# Reading a minibinder's interface with an Rrf2 family protein

The starting design is a 68-residue helical minibinder that rests its first helix, third helix and C-terminal tail against the target, an Rrf2 family protein from Actinomycetes. All structures and binding outcomes here are computed predictions, with no affinity measurements behind them.

Target sequence: MLDIRFSSGLMAMLILAAAEEDGAPTLSSAQLAERMDTNASLVRKLLVPLARAELVVCTKGRAGGARLARPAEQITLAEIYRCSTGDKPLWNCRSGNEHDCRVAANAQSYFAELTAEAEQAVLGALGDRTLADGVRELQRLDREPSTSPAGTPHETASVEGLGRGK

Starting binder: GSSMTKEEMIAQLREAFKDDISEEEFNRLLNIALDKVYSGKYTGSYKEAFNAFVDIYLEENGLNLFAD

Much of the site lies along the target helix bearing S41, R44, K45 and V48. From the binder's first helix, D19 and D20 form salt bridges with target R5 and K45. Its third helix sets F50, N51, V54, D55 and L58 along the target's surface, and its tail reaches the target strand containing C58 and T59.

Every mutation is in the binder. Each candidate is compared with the parent sequence, the best design up to that point.

## 1. A16L, K18S and D19S

What happens when the first helix takes A16L, K18S and D19S? The combination is predicted to diminish binding sharply, and no reliable pose emerges. In the parent, the A16 backbone hydrogen-bonds to target K45, K18 grazes target M1, and D19 pairs with target R5. Serine cannot supply that salt bridge, a plausible cost, though the three mutations are not tested separately.

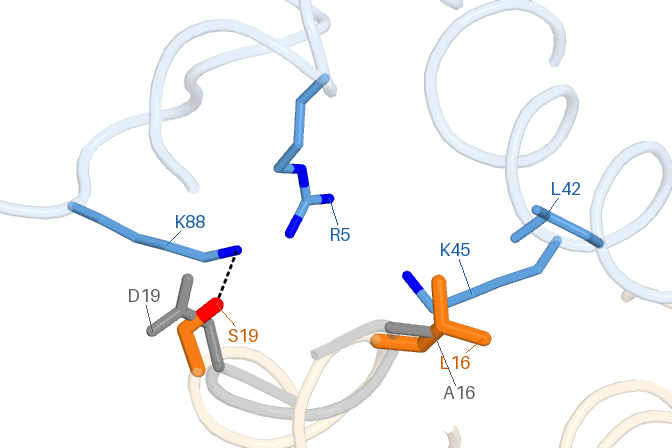
D19S and A16L near target R5, K45 and K88, with old side chains in gray, new ones in orange and target residues in blue. In every panel, a dashed line is a polar contact in that particular model; the description keeps to bonds found in a majority of the models.

## 2. K18R, F50Y and L58Q

How does the binder respond to K18R, F50Y and L58Q? This candidate is computed to be strongly unfavorable and has no dependable placement. Parent F50 lies against target N39 and L42, and L58 against target R44 and K45. Both replacements add polar groups to packing surfaces, which may matter more than the change at peripheral K18.

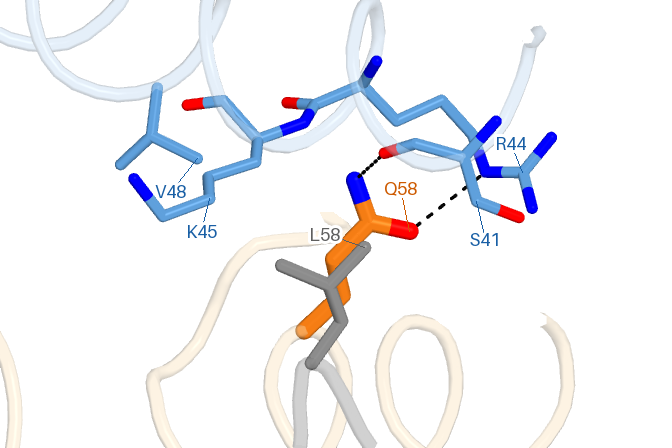
L58Q beside target S41, R44, K45 and V48.

## 3. E15D, A16M and D68I

Suppose E15D and A16M in the first helix accompany D68I at the tail's tip? Predicted binding falls steeply, leaving the pose uncertain. E15 only brushes target M1, and A16 bonds through its backbone, but D68 hydrogen-bonds to target S29 and pairs with target R44. Isoleucine's side chain can do neither, although the bulkier methionine could also contribute.

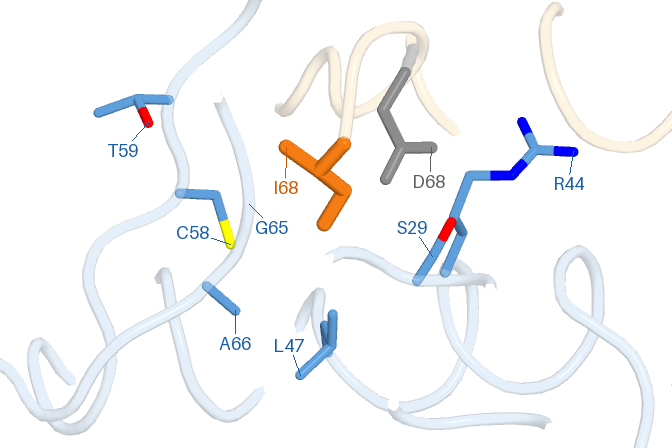
D68I with target S29, R44 and C58 among its neighbors.

## 4. N51D

What does N51D do on its own, in the third helix? It is predicted to boost binding and joins the parent sequence. Like asparagine, aspartate hydrogen-bonds to target S41 and rests against it, so the contacts alone do not explain the gain. A likely reason is that it keeps the same shape while adding negative charge near a helix carrying target R44 and K45.

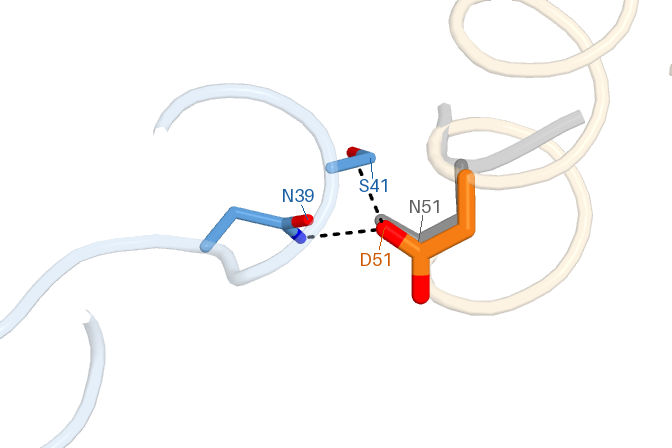
N51D next to target N39 and S41.

## 5. I10V and L65P

What comes of pairing I10V in the first helix with L65P in the tail? The pair is computed to be favorable, and both mutations are carried forward. Position 10 has no lasting target contact either way. Where L65 touched target V48, P65 also meets target R44, L47 and C58. Binder F66 adds target G65, while D68 gives up target S29 and gains a salt bridge with target K60. Proline restricts the backbone and may hold the tail in a shape that fits this patch.

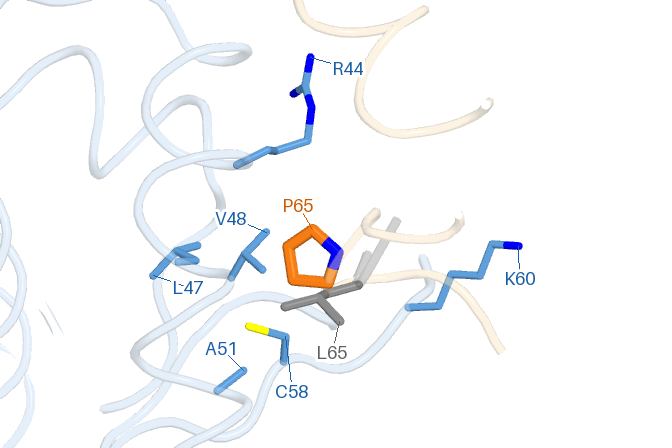
L65P among target R44, L47, V48 and C58.

## 6. D51S and P65E

What if these two positions change again, to give D51S and P65E? The computed effect is very unfavorable. S51 hydrogen-bonds to target N39 in place of S41. E65 leaves proline's largely nonpolar patch and merely skims target K60, while binder F66 slides from target L47 and T59 toward V48 and A51. Lost charge at 51 and a displaced tail could each be responsible.

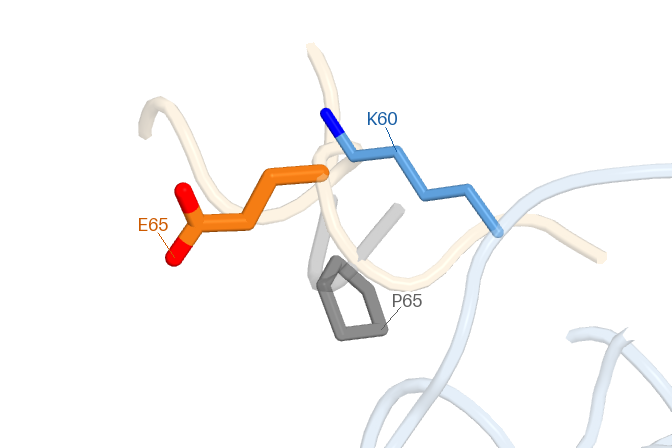
P65E near target K60, with the old binder superimposed on the new pose.

## 7. D51Q, V54L and F66I

How do D51Q, V54L and F66I fare together? They are predicted to diminish binding greatly, and the binder cannot be placed with confidence. Parent D51 and V54 both sit against target S41, where longer side chains may crowd. F66 spreads over target R44, L47, C58, T59 and G65, a surface that the smaller isoleucine probably covers less well.

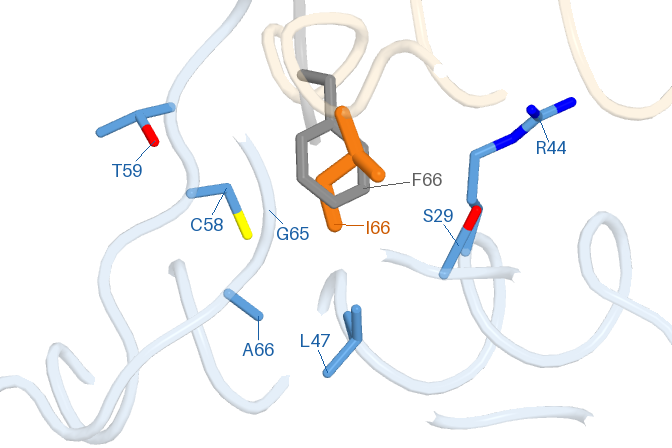
F66I facing target R44, L47, C58, T59 and G65.

## 8. E15D, F17I and D20E

What follows from E15D, F17I and D20E, which each keep their chemical class? The set is computed to be unfavorable. I17 still lies against target K45, E20 retains the salt bridge to it, and position 15 stays marginal. However, the unmutated binder D19 loses its salt bridge with target R5 and its packing against target K88. Altered side-chain shapes may disturb a neighbor while preserving their own contacts.

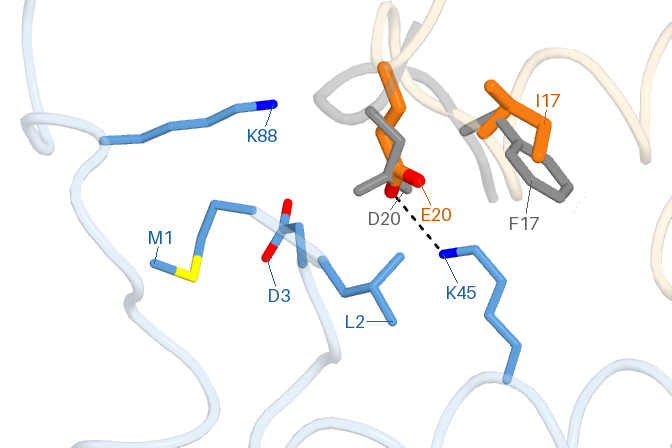
D20E and F17I with target D3, K45 and K88.

## 9. G1S, N64Y and A67K

None of the positions in G1S, N64Y and A67K has a steady target contact in the parent, so what do these mutations do? Together they are predicted to boost binding, and all three enter the parent sequence. S1 remains uninvolved, but Y64 settles against target R44, and K67 makes backbone-to-backbone hydrogen bonds with target C58 and K60. Binder D19 gains a backbone hydrogen bond to target K88, while D68 loses its salt bridge with target K60.

Aromatic rings pack well against arginine, and backbone pairing can fasten a tail along a strand's edge. Either or both may account for the gain.

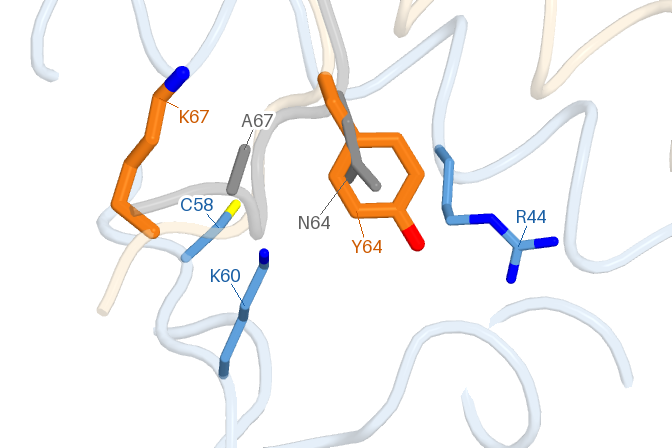
A67K and N64Y alongside target R44, C58 and K60.

## 10. F17L, T43N and Y57F

What is the effect of F17L, T43N and Y57F? Predicted binding is essentially unchanged, so the parent stays. L17 takes over phenylalanine's packing against target K45, and position 43 remains outside the interface. The light touches of binder Y57 and the packing of V54 on target K45 disappear. An aromatic ring at 17 appears dispensable in this setting.

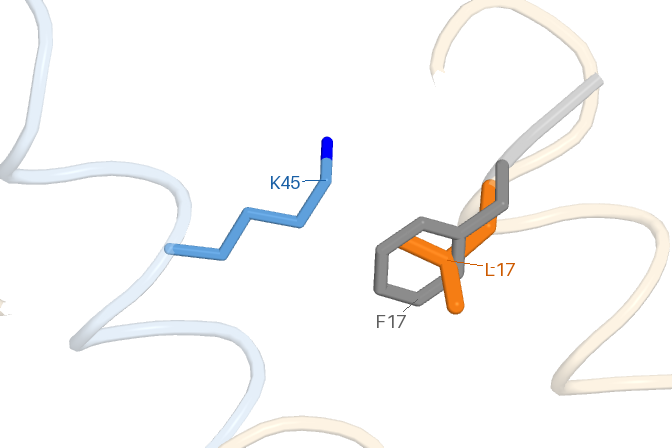
F17L against target K45.

## 11. Y64L, F66E and D68F

How does the tail behave with Y64L, F66E and D68F? A large drop in binding is predicted. L64 no longer reaches target R44. E66 exchanges phenylalanine's broad footprint for target K60 alone, and binder K67 loses its backbone bond to that residue. F68 only grazes target C58, so a ring at the tip does not seem to replace those removed from 64 and 66.

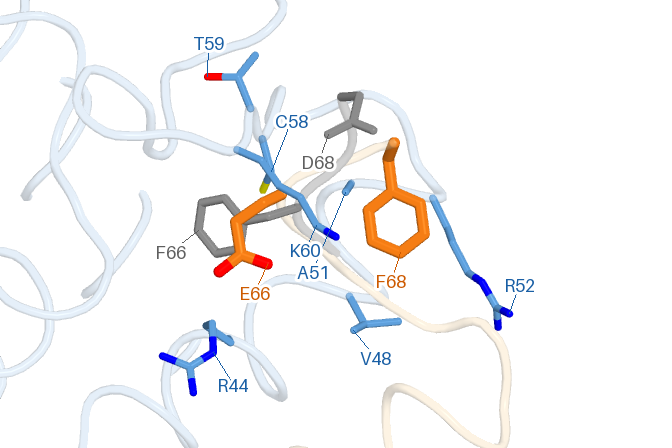
F66E and D68F near target R44, C58, T59 and K60.

## 12. A16P, F50H and D51K

Where do A16P, F50H and D51K lead? The candidate is computed to be highly unfavorable, with no trustworthy pose. Proline may distort the helix where A16 bonds to target K45. Histidine is more polar than the phenylalanine resting on target N39 and L42, and lysine reverses the charge beside target S41, near the target's own positive residues. Any of these could be costly.

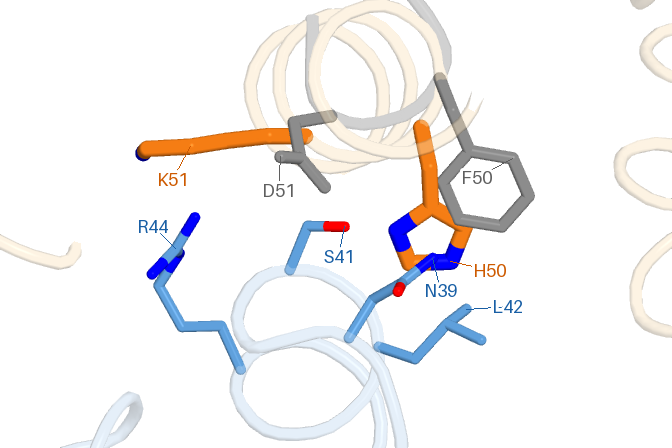
D51K and F50H by target N39, S41, L42 and R44, with the variant superimposed on the earlier design's pose.

## 13. K47S and L63T

What about K47S in the third helix with L63T in the tail? These are predicted to diminish binding severely, and no clear pose is found. Binder K47 has only a glancing contact with target N39, whereas L63 lies against target V48. Threonine is shorter and more polar, so lost hydrophobic packing is a reasonable, though unisolated, explanation.

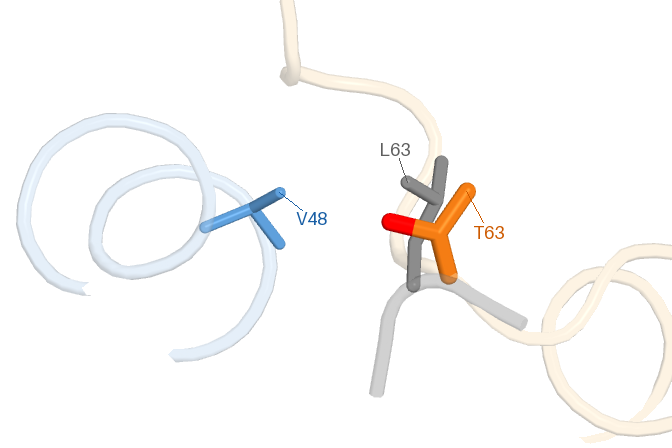
L63T beside target V48, with the variant overlaid on the earlier design's pose.

## 14. D19A and L63V

What changes with the shorter side chains of D19A and L63V? The result is computed to be strongly unfavorable. A19 keeps its backbone bond and packing with target K88 but forfeits the salt bridge with target R5. V63 still touches target V48, yet binder P65 comes away from target L47 and V48, and V54 from target K45. Both the missing charge and a looser tail may contribute.

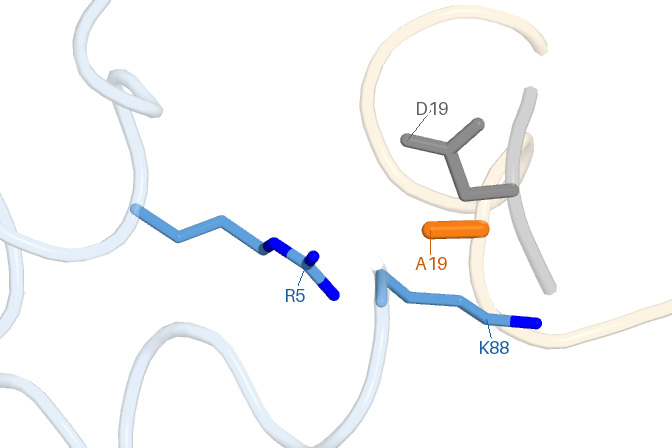
D19A with target R5 and K88.

## 15. D35E, A52I and K67E

How do the helical mutations D35E and A52I combine with K67E? They are predicted to diminish binding. Positions 35 and 52 make no steady target contact before or after, and E67 preserves the backbone bonds to target C58 and K60. Binder F66 gains target K60, while V54 loses target K45. These small shifts leave the decline largely unexplained.

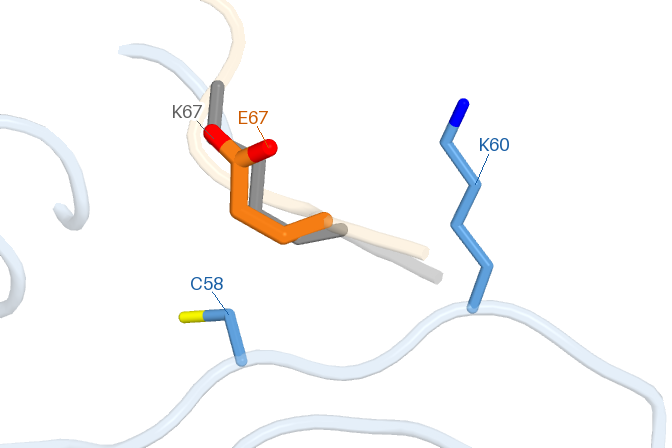
K67E along target C58 and K60.

## 16. K67E and D68N

And when K67E comes with D68N? This pairing is computed to be unfavorable. Here E67 loses the backbone bonds to the target strand and only brushes target K60, as position 68 does before and after. Farther away, binder D19 loses its salt bridge with target R5. Since glutamate kept the strand bonds in the previous candidate, they seem to depend on more than the side chain at 67.

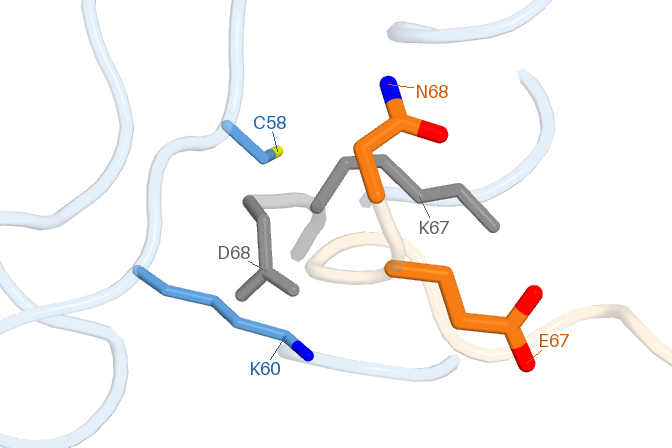
K67E and D68N near target C58 and K60.

## 17. D51T and L58R

What do D51T and L58R bring to the third helix? Binding is predicted to weaken drastically, and the pose becomes unreliable. Threonine removes the negative charge beside target S41. Arginine puts a positive charge where leucine lay against target R44 and K45, so repulsion is a plausible part of the loss.

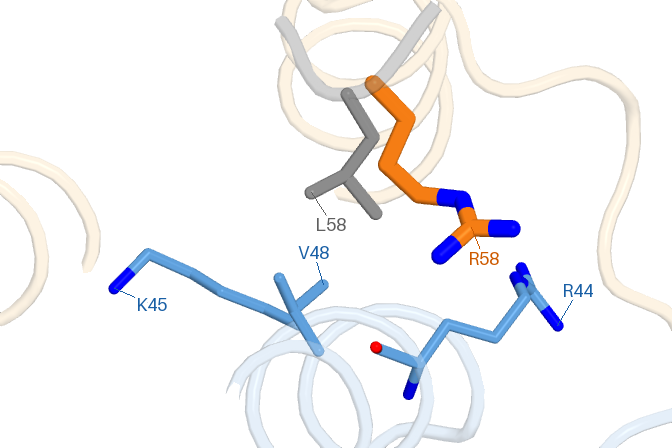
L58R by target R44, K45 and V48, with the variant placed on the earlier design's pose.

## 18. P65I and K67A

How does the tail take P65I and K67A? The computed outcome is unfavorable. I65 keeps proline's contacts with target L47, V48 and C58 but misses R44. A67 lacks the backbone bonds to the strand, and binder F66 lets go of target T59. Binder D68 regains its hydrogen bonds to target S29, which apparently do not compensate.

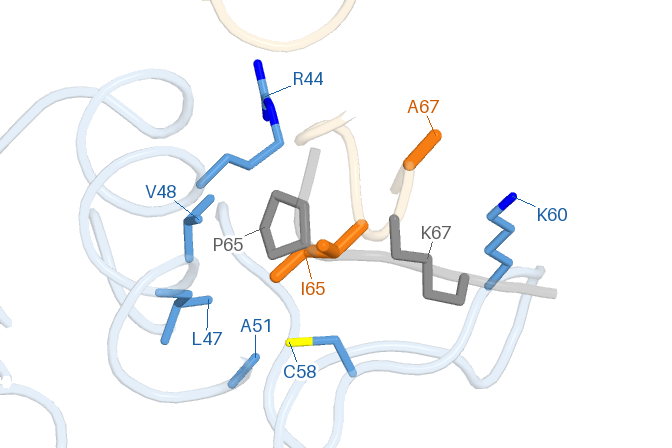
P65I and K67A with target R44, L47, V48, C58 and K60.

## 19. L58N

What does L58N do alone? It is predicted to diminish binding greatly, leaving no convincing pose. Because it is the only mutation, the loss can be assigned to this position. Leucine probably packs against the hydrocarbon portions of target R44 and K45, a role poorly suited to short, polar asparagine. That reading also fits the candidates carrying glutamine or arginine here.

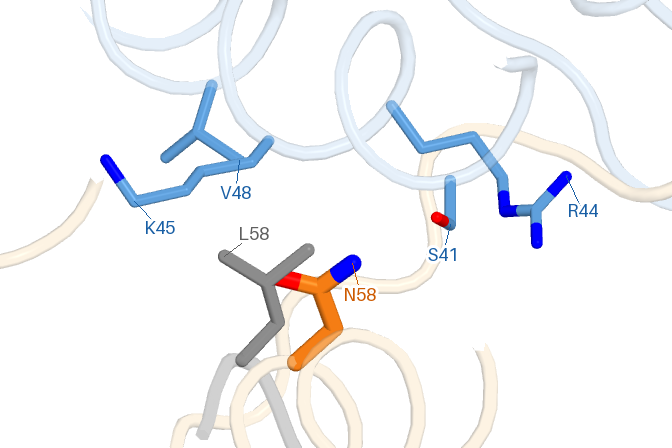
L58N facing target S41, R44, K45 and V48.

## What this target wants from a binder

The best design overall is candidate 9, carrying G1S, I10V, N51D, N64Y, L65P and A67K. It is predicted to bind far better than the starting design, with a confidently modelled interface.

Final binder: SSSMTKEEMVAQLREAFKDDISEEEFNRLLNIALDKVYSGKYTGSYKEAFDAFVDIYLEENGLYPFKD

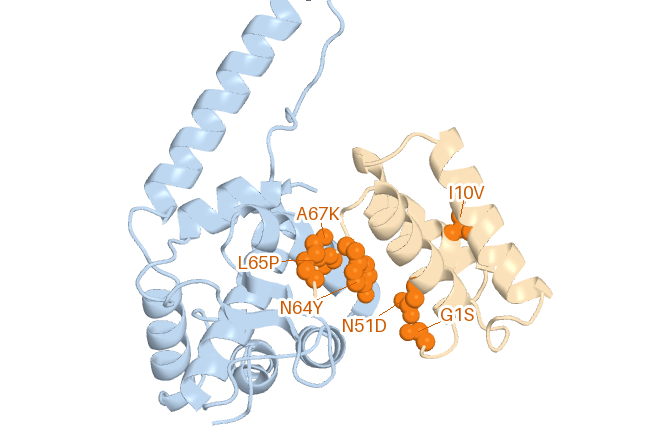
The whole final complex, with the target in pale blue, the binder in pale orange and side chains that differ from the start as orange spheres.

The predictions favor acidic binder residues around a positively charged site: D19 opposite target R5, D20 opposite target K45, D55 opposite target R44, and D51 hydrogen-bonded to target S41. Between them, they favor nonpolar packing from binder F50, V54 and especially L58, with phenylalanine or leucine at 17. The clearest evidence concerns D51 and L58, the positions mutated singly.

In the tail, the favored arrangement has binder L63 on target V48, aromatic Y64 on target R44, and P65 and F66 covering the patch around target L47 and C58. Binder K67 then pairs its backbone with target C58 and K60.

The predictions argue against polar or positive replacements at binder position 58. More tentatively, since the mutations came in groups, they discourage removing the acid at 19 or 51, shortening L63, making F50 more polar, and replacing P65, F66 or K67.